Q: The target is an E3 ubiquitin-protein ligase TRIM71-like protein from Valvatida, possibly a single domain: MERWARGIAATRTGNRLVVVAENASRVKVFDKDNTLAFQFPTVPPSEVSKTAVDLWSVAVKTDGTIVVGDVQRMVLTEHSPTDGELRSTVPVKIEPRYVAVDSNDRVVISDCEQQLVGVVSANGDTLFTIKPTIDGEVVRYCTGVCADSAGIYVAMHNDDDDTGHIHHYDPQGGFLHCIAEGLHYPQGITFVADGQLAVADFNSVKIYDFI

The starting design is a 66-residue minibinder: MVRVRDFPFEIVDVDDDITEEEFNEARRSLLRRIPAALFSGQSPSSGEFEFESSSGKRIRVRYRER

Folding the sequences together gives this model.
């Protein structure tokens, strides 16, 4: 069974990490020494403890806005990078289990239930989708995503231990190539400060350095 | 050319079998620590940390660059 215990994103300055934990109703922001800087709910103050949420994912826009995926409400919420104040709630039609933000502030959503990756506009409209394949077959699990000006990177796997791939797609969703294969249930994928790609699989963290 | 640095980890010092969720909590904790070190310009090669699982269990994680 797919695991979605991962919602982590670096802030724009790179000095903090924003974390969504499994079963938590609040988003936590940590300083680089791993101390809690602040935390925030994803509903208006009047709705805390009244409106159910199911937070799975987090990403950061170019202006620092924190984006949180809520599978219960099928929304993306947007928050201030300084204190987490709710700025907007954007309905989406695909489940935001894994999210990333590309260089144009489009939100990339990996929907494990539909076995697809969708790119959505600021209004939550689906612009296009990708159905990842391995050996011509749609993968059982698409998981972590990240994006840069070169396109979209998607982690994926099937049920067997060594089936995991990372694929690279252009900014319009065209398949470019397989970056990595033989991964053990890759879940998390993110860029780190010097353009390296960090991938978490079952039993390790791997750093890919593109030279 | 793509170069790969690999940081396998293991759960150490747990009396009972860990649950799948506890294993995922350990993975999330590691995913935060390795990138944070690289963000700060550090080059991690090994490390060890402890955290408390959502079930209240103390879990120790060890990692080392392979």
């Amino acid at each position: 069974m797919e695991r979605w215990a991962r919602g982590i994103a670096a802030t724009r300055t790179g000095n903090r990490l924003v974390v969504v934990a499994e079963n938590a109703s609040r988003v936590k922001v940590f300083d680089k020494d791993n101390t809690l800087a602040f935390q925030f709910p994803t509903v208006p103050p009047s709705e805390v403890s009244k409106t159910a949420v199911d937070l799975w994912s987090v990403a950061v826009k170019t202006d620092g806005t924190i984006v949180v995926g809520d599978v219960q409400r099928m929304v993306l919420t947007e928050h201030s990078p300084t204190d987490g104040e709710l700025r907007s709630t954007v309905p989406v039609k695909i489940e935001p289990r894994y999210v990333a933000v590309d260089s144009n502030d489009r939100v990339v959503i990996s929907d494990c239930e539909q076995q697809l990756v969708g790119v959505v506009s600021a209004n939550g409209d689906t612009l296009f989708t990708i159905k990842p394949t391995i050996d011509g077959e749609v993968v059982r699990y698409c998981t972590g995503v990240c994006a840069d000006s070169a396109g979209i990177y998607v982690a994926m796997h099937n049920d067997d231990d060594d089936t995991g791939h990372i694929h690279h797609y252009d900014p319009q969703g065209g398949f470019l190539h397989c970056i990595a294969e033989g991964l053990h249930y890759p879940q998390g994928i993110t860029f780190v400060a010097d353009g390296q790609l960090a991938v978490a699989d079952f039993n390790s963290v791997k750093i890919y350095d593109f030279i | 050319m793509v170069r790969v640095r690999d940081f396998p980890f293991e759960i150490v010092d747990v009396d009972d079998d860990i649950t799948e969720e506890e294993f995922n909590e350990a993975r999330r904790s590691l995913l935060r620590r390795i990138p944070a070190a690289l963000f700060s310009g550090q080059s991690p090669s090994s490390g060890e940390f402890e955290f408390e699982s959502s079930s209240g269990k103390r879990i120790r994680v060890r990692y080392r660059e392979r």

How does it sit?

A: Its first strand pairs with the target's strand around Val205 and Ile207, while its first helix lies across neighbouring strands and loops. All structures and outcomes here are computed, with none measured experimentally. Each design mutates the template, the best so far.

Q: The first design has lysine in place of Arg3, leucine in place of Asp6 and aspartate in place of Ala36. Arg3 pairs backbones with target Asp209, Asp6 bonds to target Ser204 and Lys206, and Ala36 grazes target Leu17. Favourable or unfavourable?

A: Strongly unfavourable in the prediction, so the template stays. No reliable pose emerges. Losing Asp6's salt bridge could matter, but the three mutations cannot be separated.

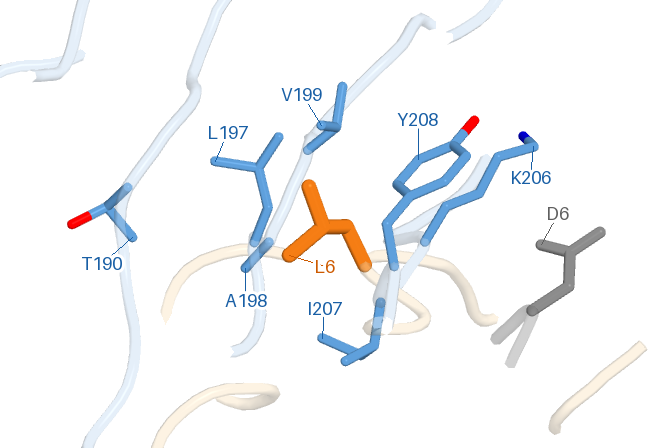
Leucine in place of Asp6, overlaid on the earlier pose near target Lys206, with the old side chain gray, the new orange and target residues blue. These views use one predicted model apiece and draw its polar contacts as dashes; the text follows the consensus of the predictions, so the two can differ.

Q: Helix residue Phe39 rests against target Ala10, Leu17, Val192 and Ala193. Does arginine in its place make a better, worse or equivalent binder?

A: A better predicted binder, and the new template. Arg39 still touches Val192 and hydrogen-bonds to the target backbone at Phe191 and Val192. Its long side chain probably suits this spot by combining packing with hydrogen-bond donors.

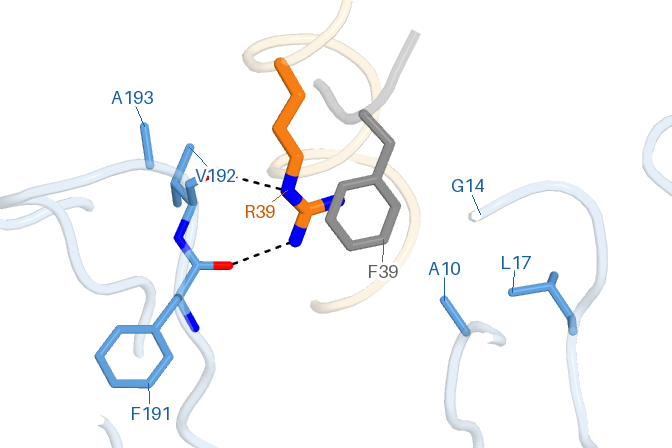
Arginine in place of Phe39, beside target Phe191 and Val192.

Q: Helix residue Arg33 forms a salt bridge with target Glu2. How does tyrosine in its place change binding?

A: It erodes predicted binding and is dropped. Tyr33 finds no lasting contact, and losing the charge pair is the likely cost.

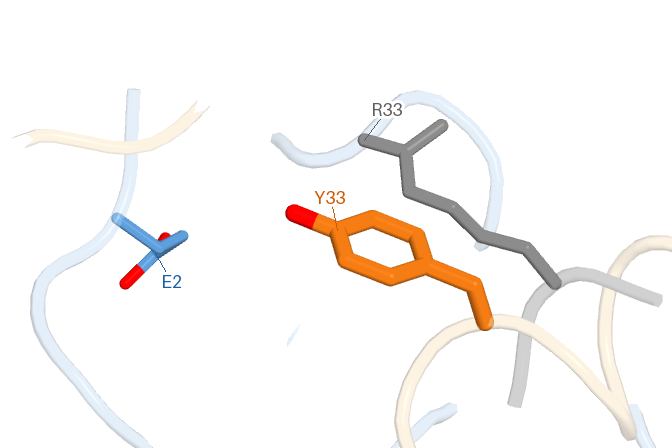
Tyrosine in place of Arg33, near target Glu2.

Q: Strand residue Pro8 only brushes target Asn203 and Ser204. Does valine in its place favour or disfavour complex formation?

A: Formation is predicted to be favoured, and Val8 joins the template. Its own contacts remain marginal and don't explain the gain. Valine suits strands better than proline, so it may steady the pairing edge.

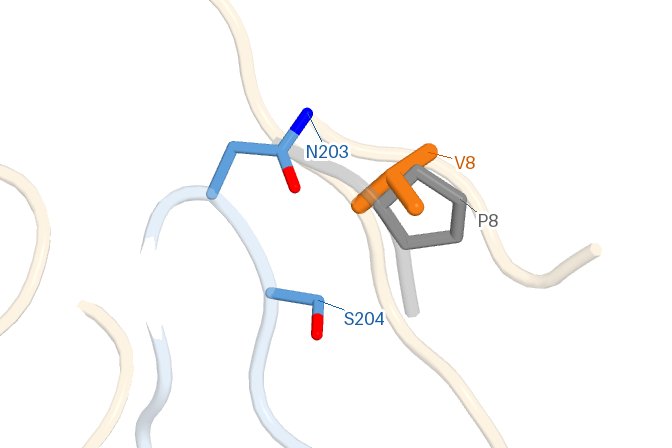
Valine in place of Pro8, beside target Asn203 and Ser204.

Q: Next come glutamine in place of Glu25 and tyrosine in place of Leu31, both helical. Glu25 touches target Trp4 and lies near target Glu22; Leu31 contacts target Gly188, Thr190, Ala198, Ala200 and Val205. Are they likely to be harmful?

A: No, they are predicted to help, and both carry forward. Gln25 makes no steady contact but removes a like-charge pairing. Tyr31 covers much the same patch, trading Val205 for Trp4, and hydrogen-bonds to the backbone of target Ile189. Either mutation could be responsible.

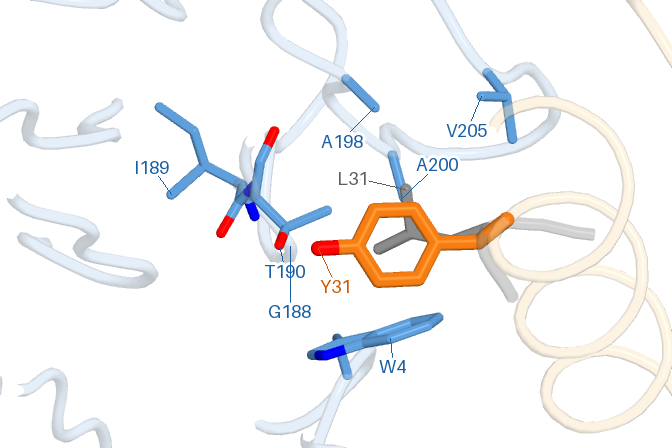
Tyrosine in place of Leu31, among target Trp4, Ile189, Thr190 and Ala200.

Q: Ser53, in the binder's second strand, has no regular target contact. Is alanine in its place favourable or unfavourable?

A: Neither; it looks neutral in the model and is not kept. Ala53 also stays clear of the target, which probably explains the indifference.

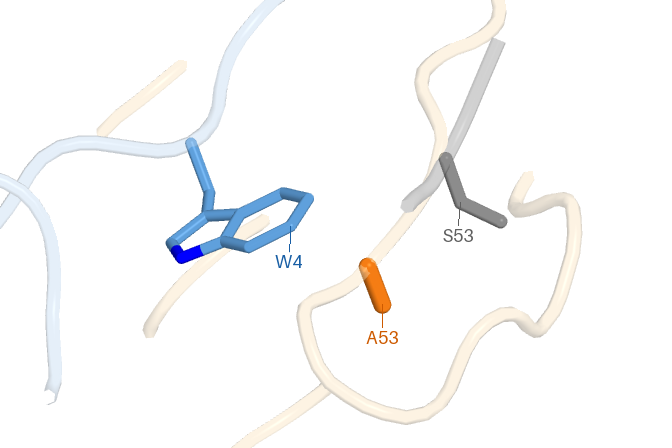
Alanine in place of Ser53, with target Trp4 shown.

Q: Evaluate proline in place of Val2, glycine in place of Arg28 and phenylalanine in place of Tyr31. Val2 touches target Tyr208 and Phe210, Arg28 touches target Ile8, and Tyr31 holds that Ile189 bond.

A: A better binder by prediction; all three enter the template. Pro2 retains Tyr208, while Gly28 loses contact. Phe31 gives up the hydrogen bond and Trp4 but lies against target Ile8, Gly188, Ile189, Thr190, Ala198, Val199, Ala200 and Val205. A plain ring may suit this largely nonpolar patch, though the credit cannot be divided.

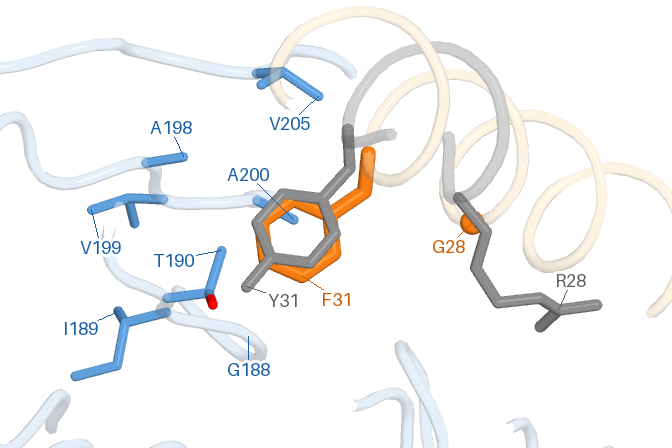
Phenylalanine in place of Tyr31 and glycine in place of Arg28, with target Ile189, Thr190, Ala198 and Val205.

Q: How does leucine in place of Phe31, on that same patch, change binding?

A: It weakens modelled binding, so Phe31 stays. Leucine keeps most of the patch but misses target Ile8 and Ile189, suggesting that the larger ring fills it better.

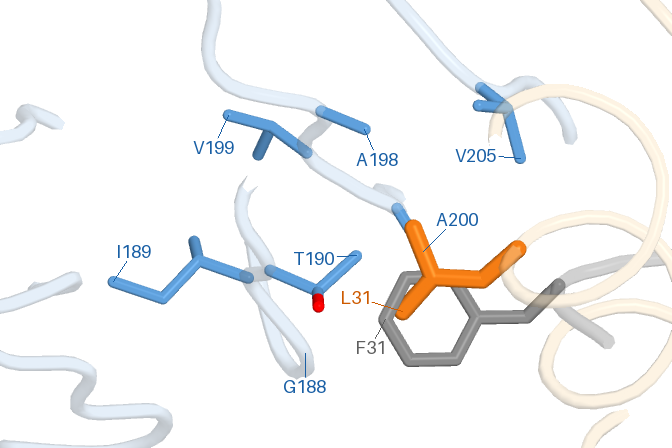
Leucine in place of Phe31, over target Gly188, Thr190, Ala198 and Val205.

Q: Is the complex favoured or disfavoured by isoleucine in place of Phe31 there?

A: Heavily disfavoured in the prediction, and it is discarded. The binder shifts, and Ile31 reaches only target Val205. Branching close to the backbone probably gives the wrong shape, so hydrophobicity alone seems insufficient.

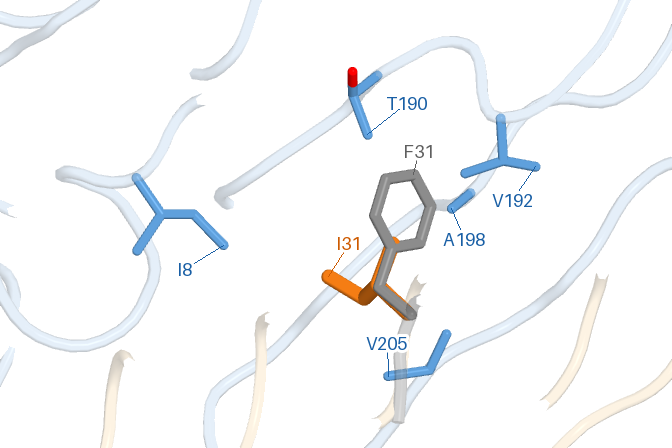
Isoleucine in place of Phe31, near target Val205, with the old binder overlaid on the new pose.

Q: Helix residue Phe23 leans on the target loop at Phe202 and Asn203. Is glycine in its place likely to be harmful?

A: Yes, it is predicted to be very harmful and is not adopted. Gly23 loses both contacts. Removing the ring likely costs packing, and glycine may also loosen the helix.

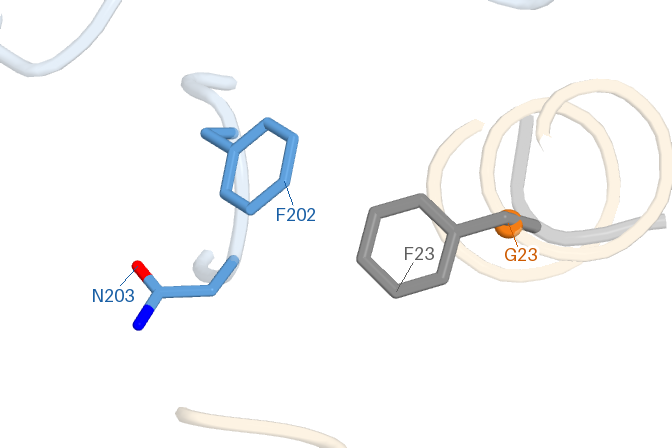
Glycine in place of Phe23, beside target Phe202 and Asn203.

Q: Are methionine in place of Ser29 and alanine in place of Ser40 favourable or unfavourable? Neither helical serine consistently touches the target.

A: The pair looks neutral computationally, leaving the template unchanged. Met29 reaches target Glu2 and Trp4, while Ala40 stays out of contact. Losses elsewhere, including Phe31's contact with target Ile8, may offset any gain.

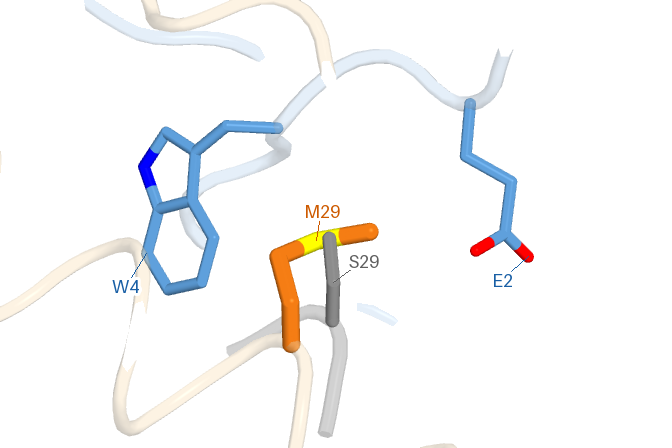
Methionine in place of Ser29, near target Glu2 and Trp4.

Q: Arg3, just before the first strand, lies against target Asp209 and pairs with its backbone. Better, worse or equivalent with serine in its place?

A: A far worse predicted binder, so Arg3 remains. The pose moves: Ser3 meets target Lys206 and Tyr208, and binder Val4 now pairs with target Ile207. The strand seems to slip out of register, perhaps because arginine helped hold it beside the acidic Asp209.

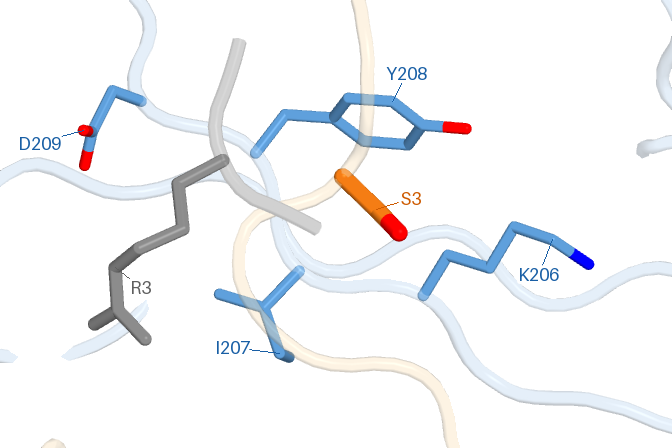
Serine in place of Arg3, along target Lys206, Tyr208 and Asp209.

Q: Helix residue Glu20 sits near the like-charged target Glu2. What does tyrosine in its place do to binding?

A: It leaves predicted binding about as it is and is not retained. Tyr20 removes the charge but gains no stable contact, so any repulsion was probably minor.

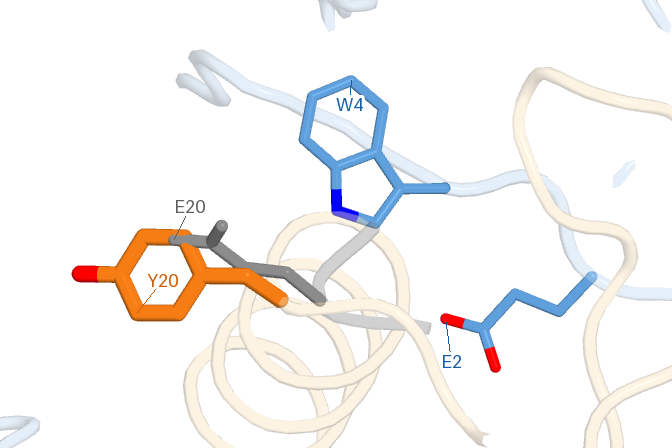
Tyrosine in place of Glu20, with target Glu2 and Trp4.

Q: Val8 skims target Asn203 and Ser204. Does isoleucine in its place favour or disfavour the complex?

A: Neither; computed formation is essentially unaffected, and Val8 stays. Isoleucine packs against Asn203 without evident benefit, consistent with strand preference mattering more here than contact.

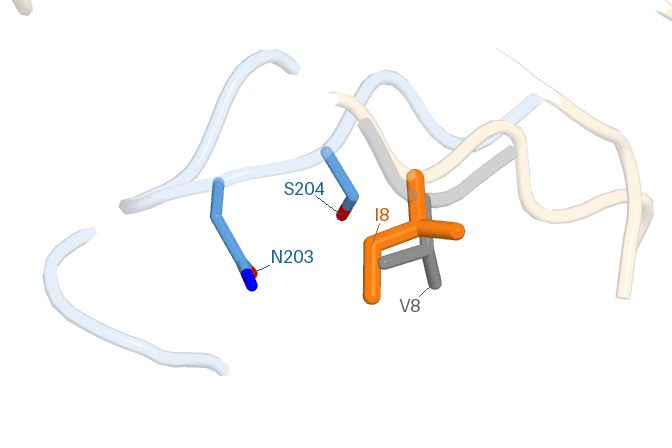
Isoleucine in place of Val8, beside target Asn203 and Ser204.

Q: Consider phenylalanine in place of Asn24, tyrosine in place of Phe31 and alanine in place of Ser40. Asn24 touches target Trp4, Phe31 fills its patch, and Ser40 has no steady partner. Likely harmful?

A: Yes, the prediction worsens and the template stands. Phe24 meets target Met1 and Trp4, Tyr31 regains its bond to the target's Ile189 backbone, and Ala40 remains out of contact. Burying a hydroxyl may cost more than that bond returns, but no mutation is isolated.

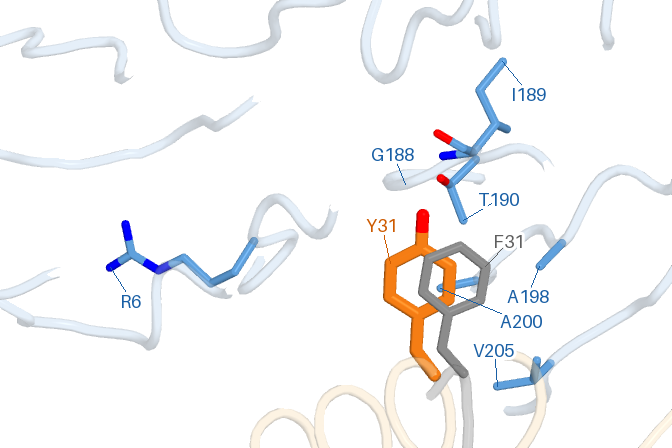
Tyrosine in place of Phe31, among target Ile189, Thr190 and Ala200.

Q: Helix residue Arg27 touches target Trp4 and Ala200 and hydrogen-bonds to the backbone of target Phe202. Is isoleucine in its place favourable or unfavourable?

A: Strongly unfavourable as modelled, and it is dropped. No dependable pose is found. Isoleucine lacks arginine's reach and hydrogen-bond donors, which probably anchor the helix to this loop.

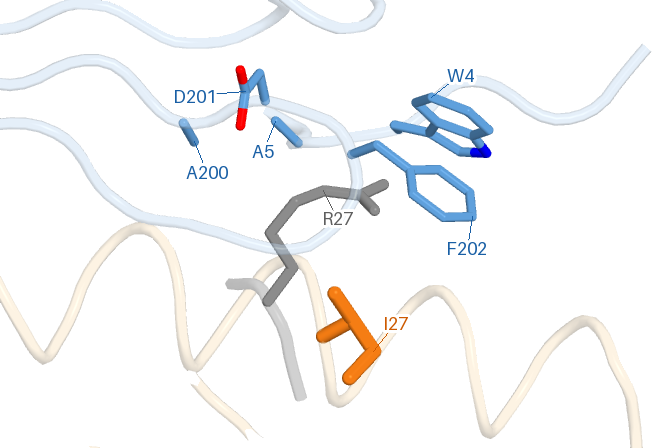
Isoleucine in place of Arg27, overlaid on the earlier pose near target Trp4, Ala200 and Phe202.

Q: Which design is best overall?

A: The one carrying Pro2, Val8, Gln25, Gly28, Phe31 and Arg39, predicted to bind far better than the start, with a confidently modelled interface: MPRVRDFVFEIVDVDDDITEEEFNQARGSLFRRIPAALRSGQSPSSGEFEFESSSGKRIRVRYRER

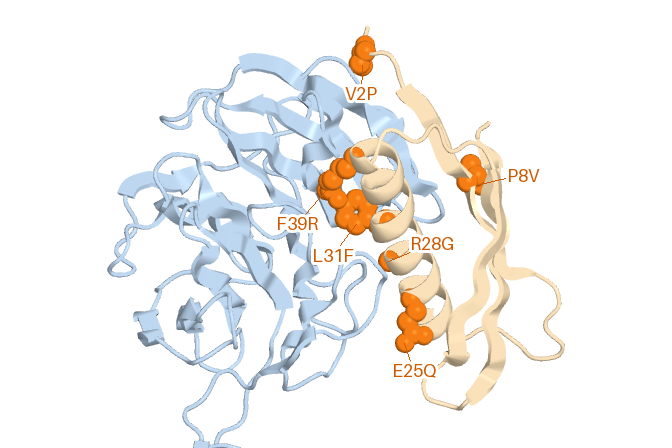
The final complex, with the target pale blue, the binder pale orange and side chains differing from the start as orange spheres.

Q: What does this target want from a binder?

A: The predictions favour a strand paired along target Asn203 to Asp209, with arginine at binder position 3 and valine or isoleucine at 8. Asp6 keeps its salt bridge to target Lys206, though its value is never isolated.

On the helix, they favour phenylalanine at 31 over the patch around target Thr190 and Ala198, and phenylalanine at 23 against target Phe202. Arginines at 27 and 39 suit the target's available backbone groups, and arginine at 33 is preferred to tyrosine.

They argue against smaller aliphatic residues at 31, especially isoleucine, and against glycine at 23, isoleucine at 27 and serine at 3. The peripheral mutations tried at 20, 29, 40 and 53 offer no clear predicted gain.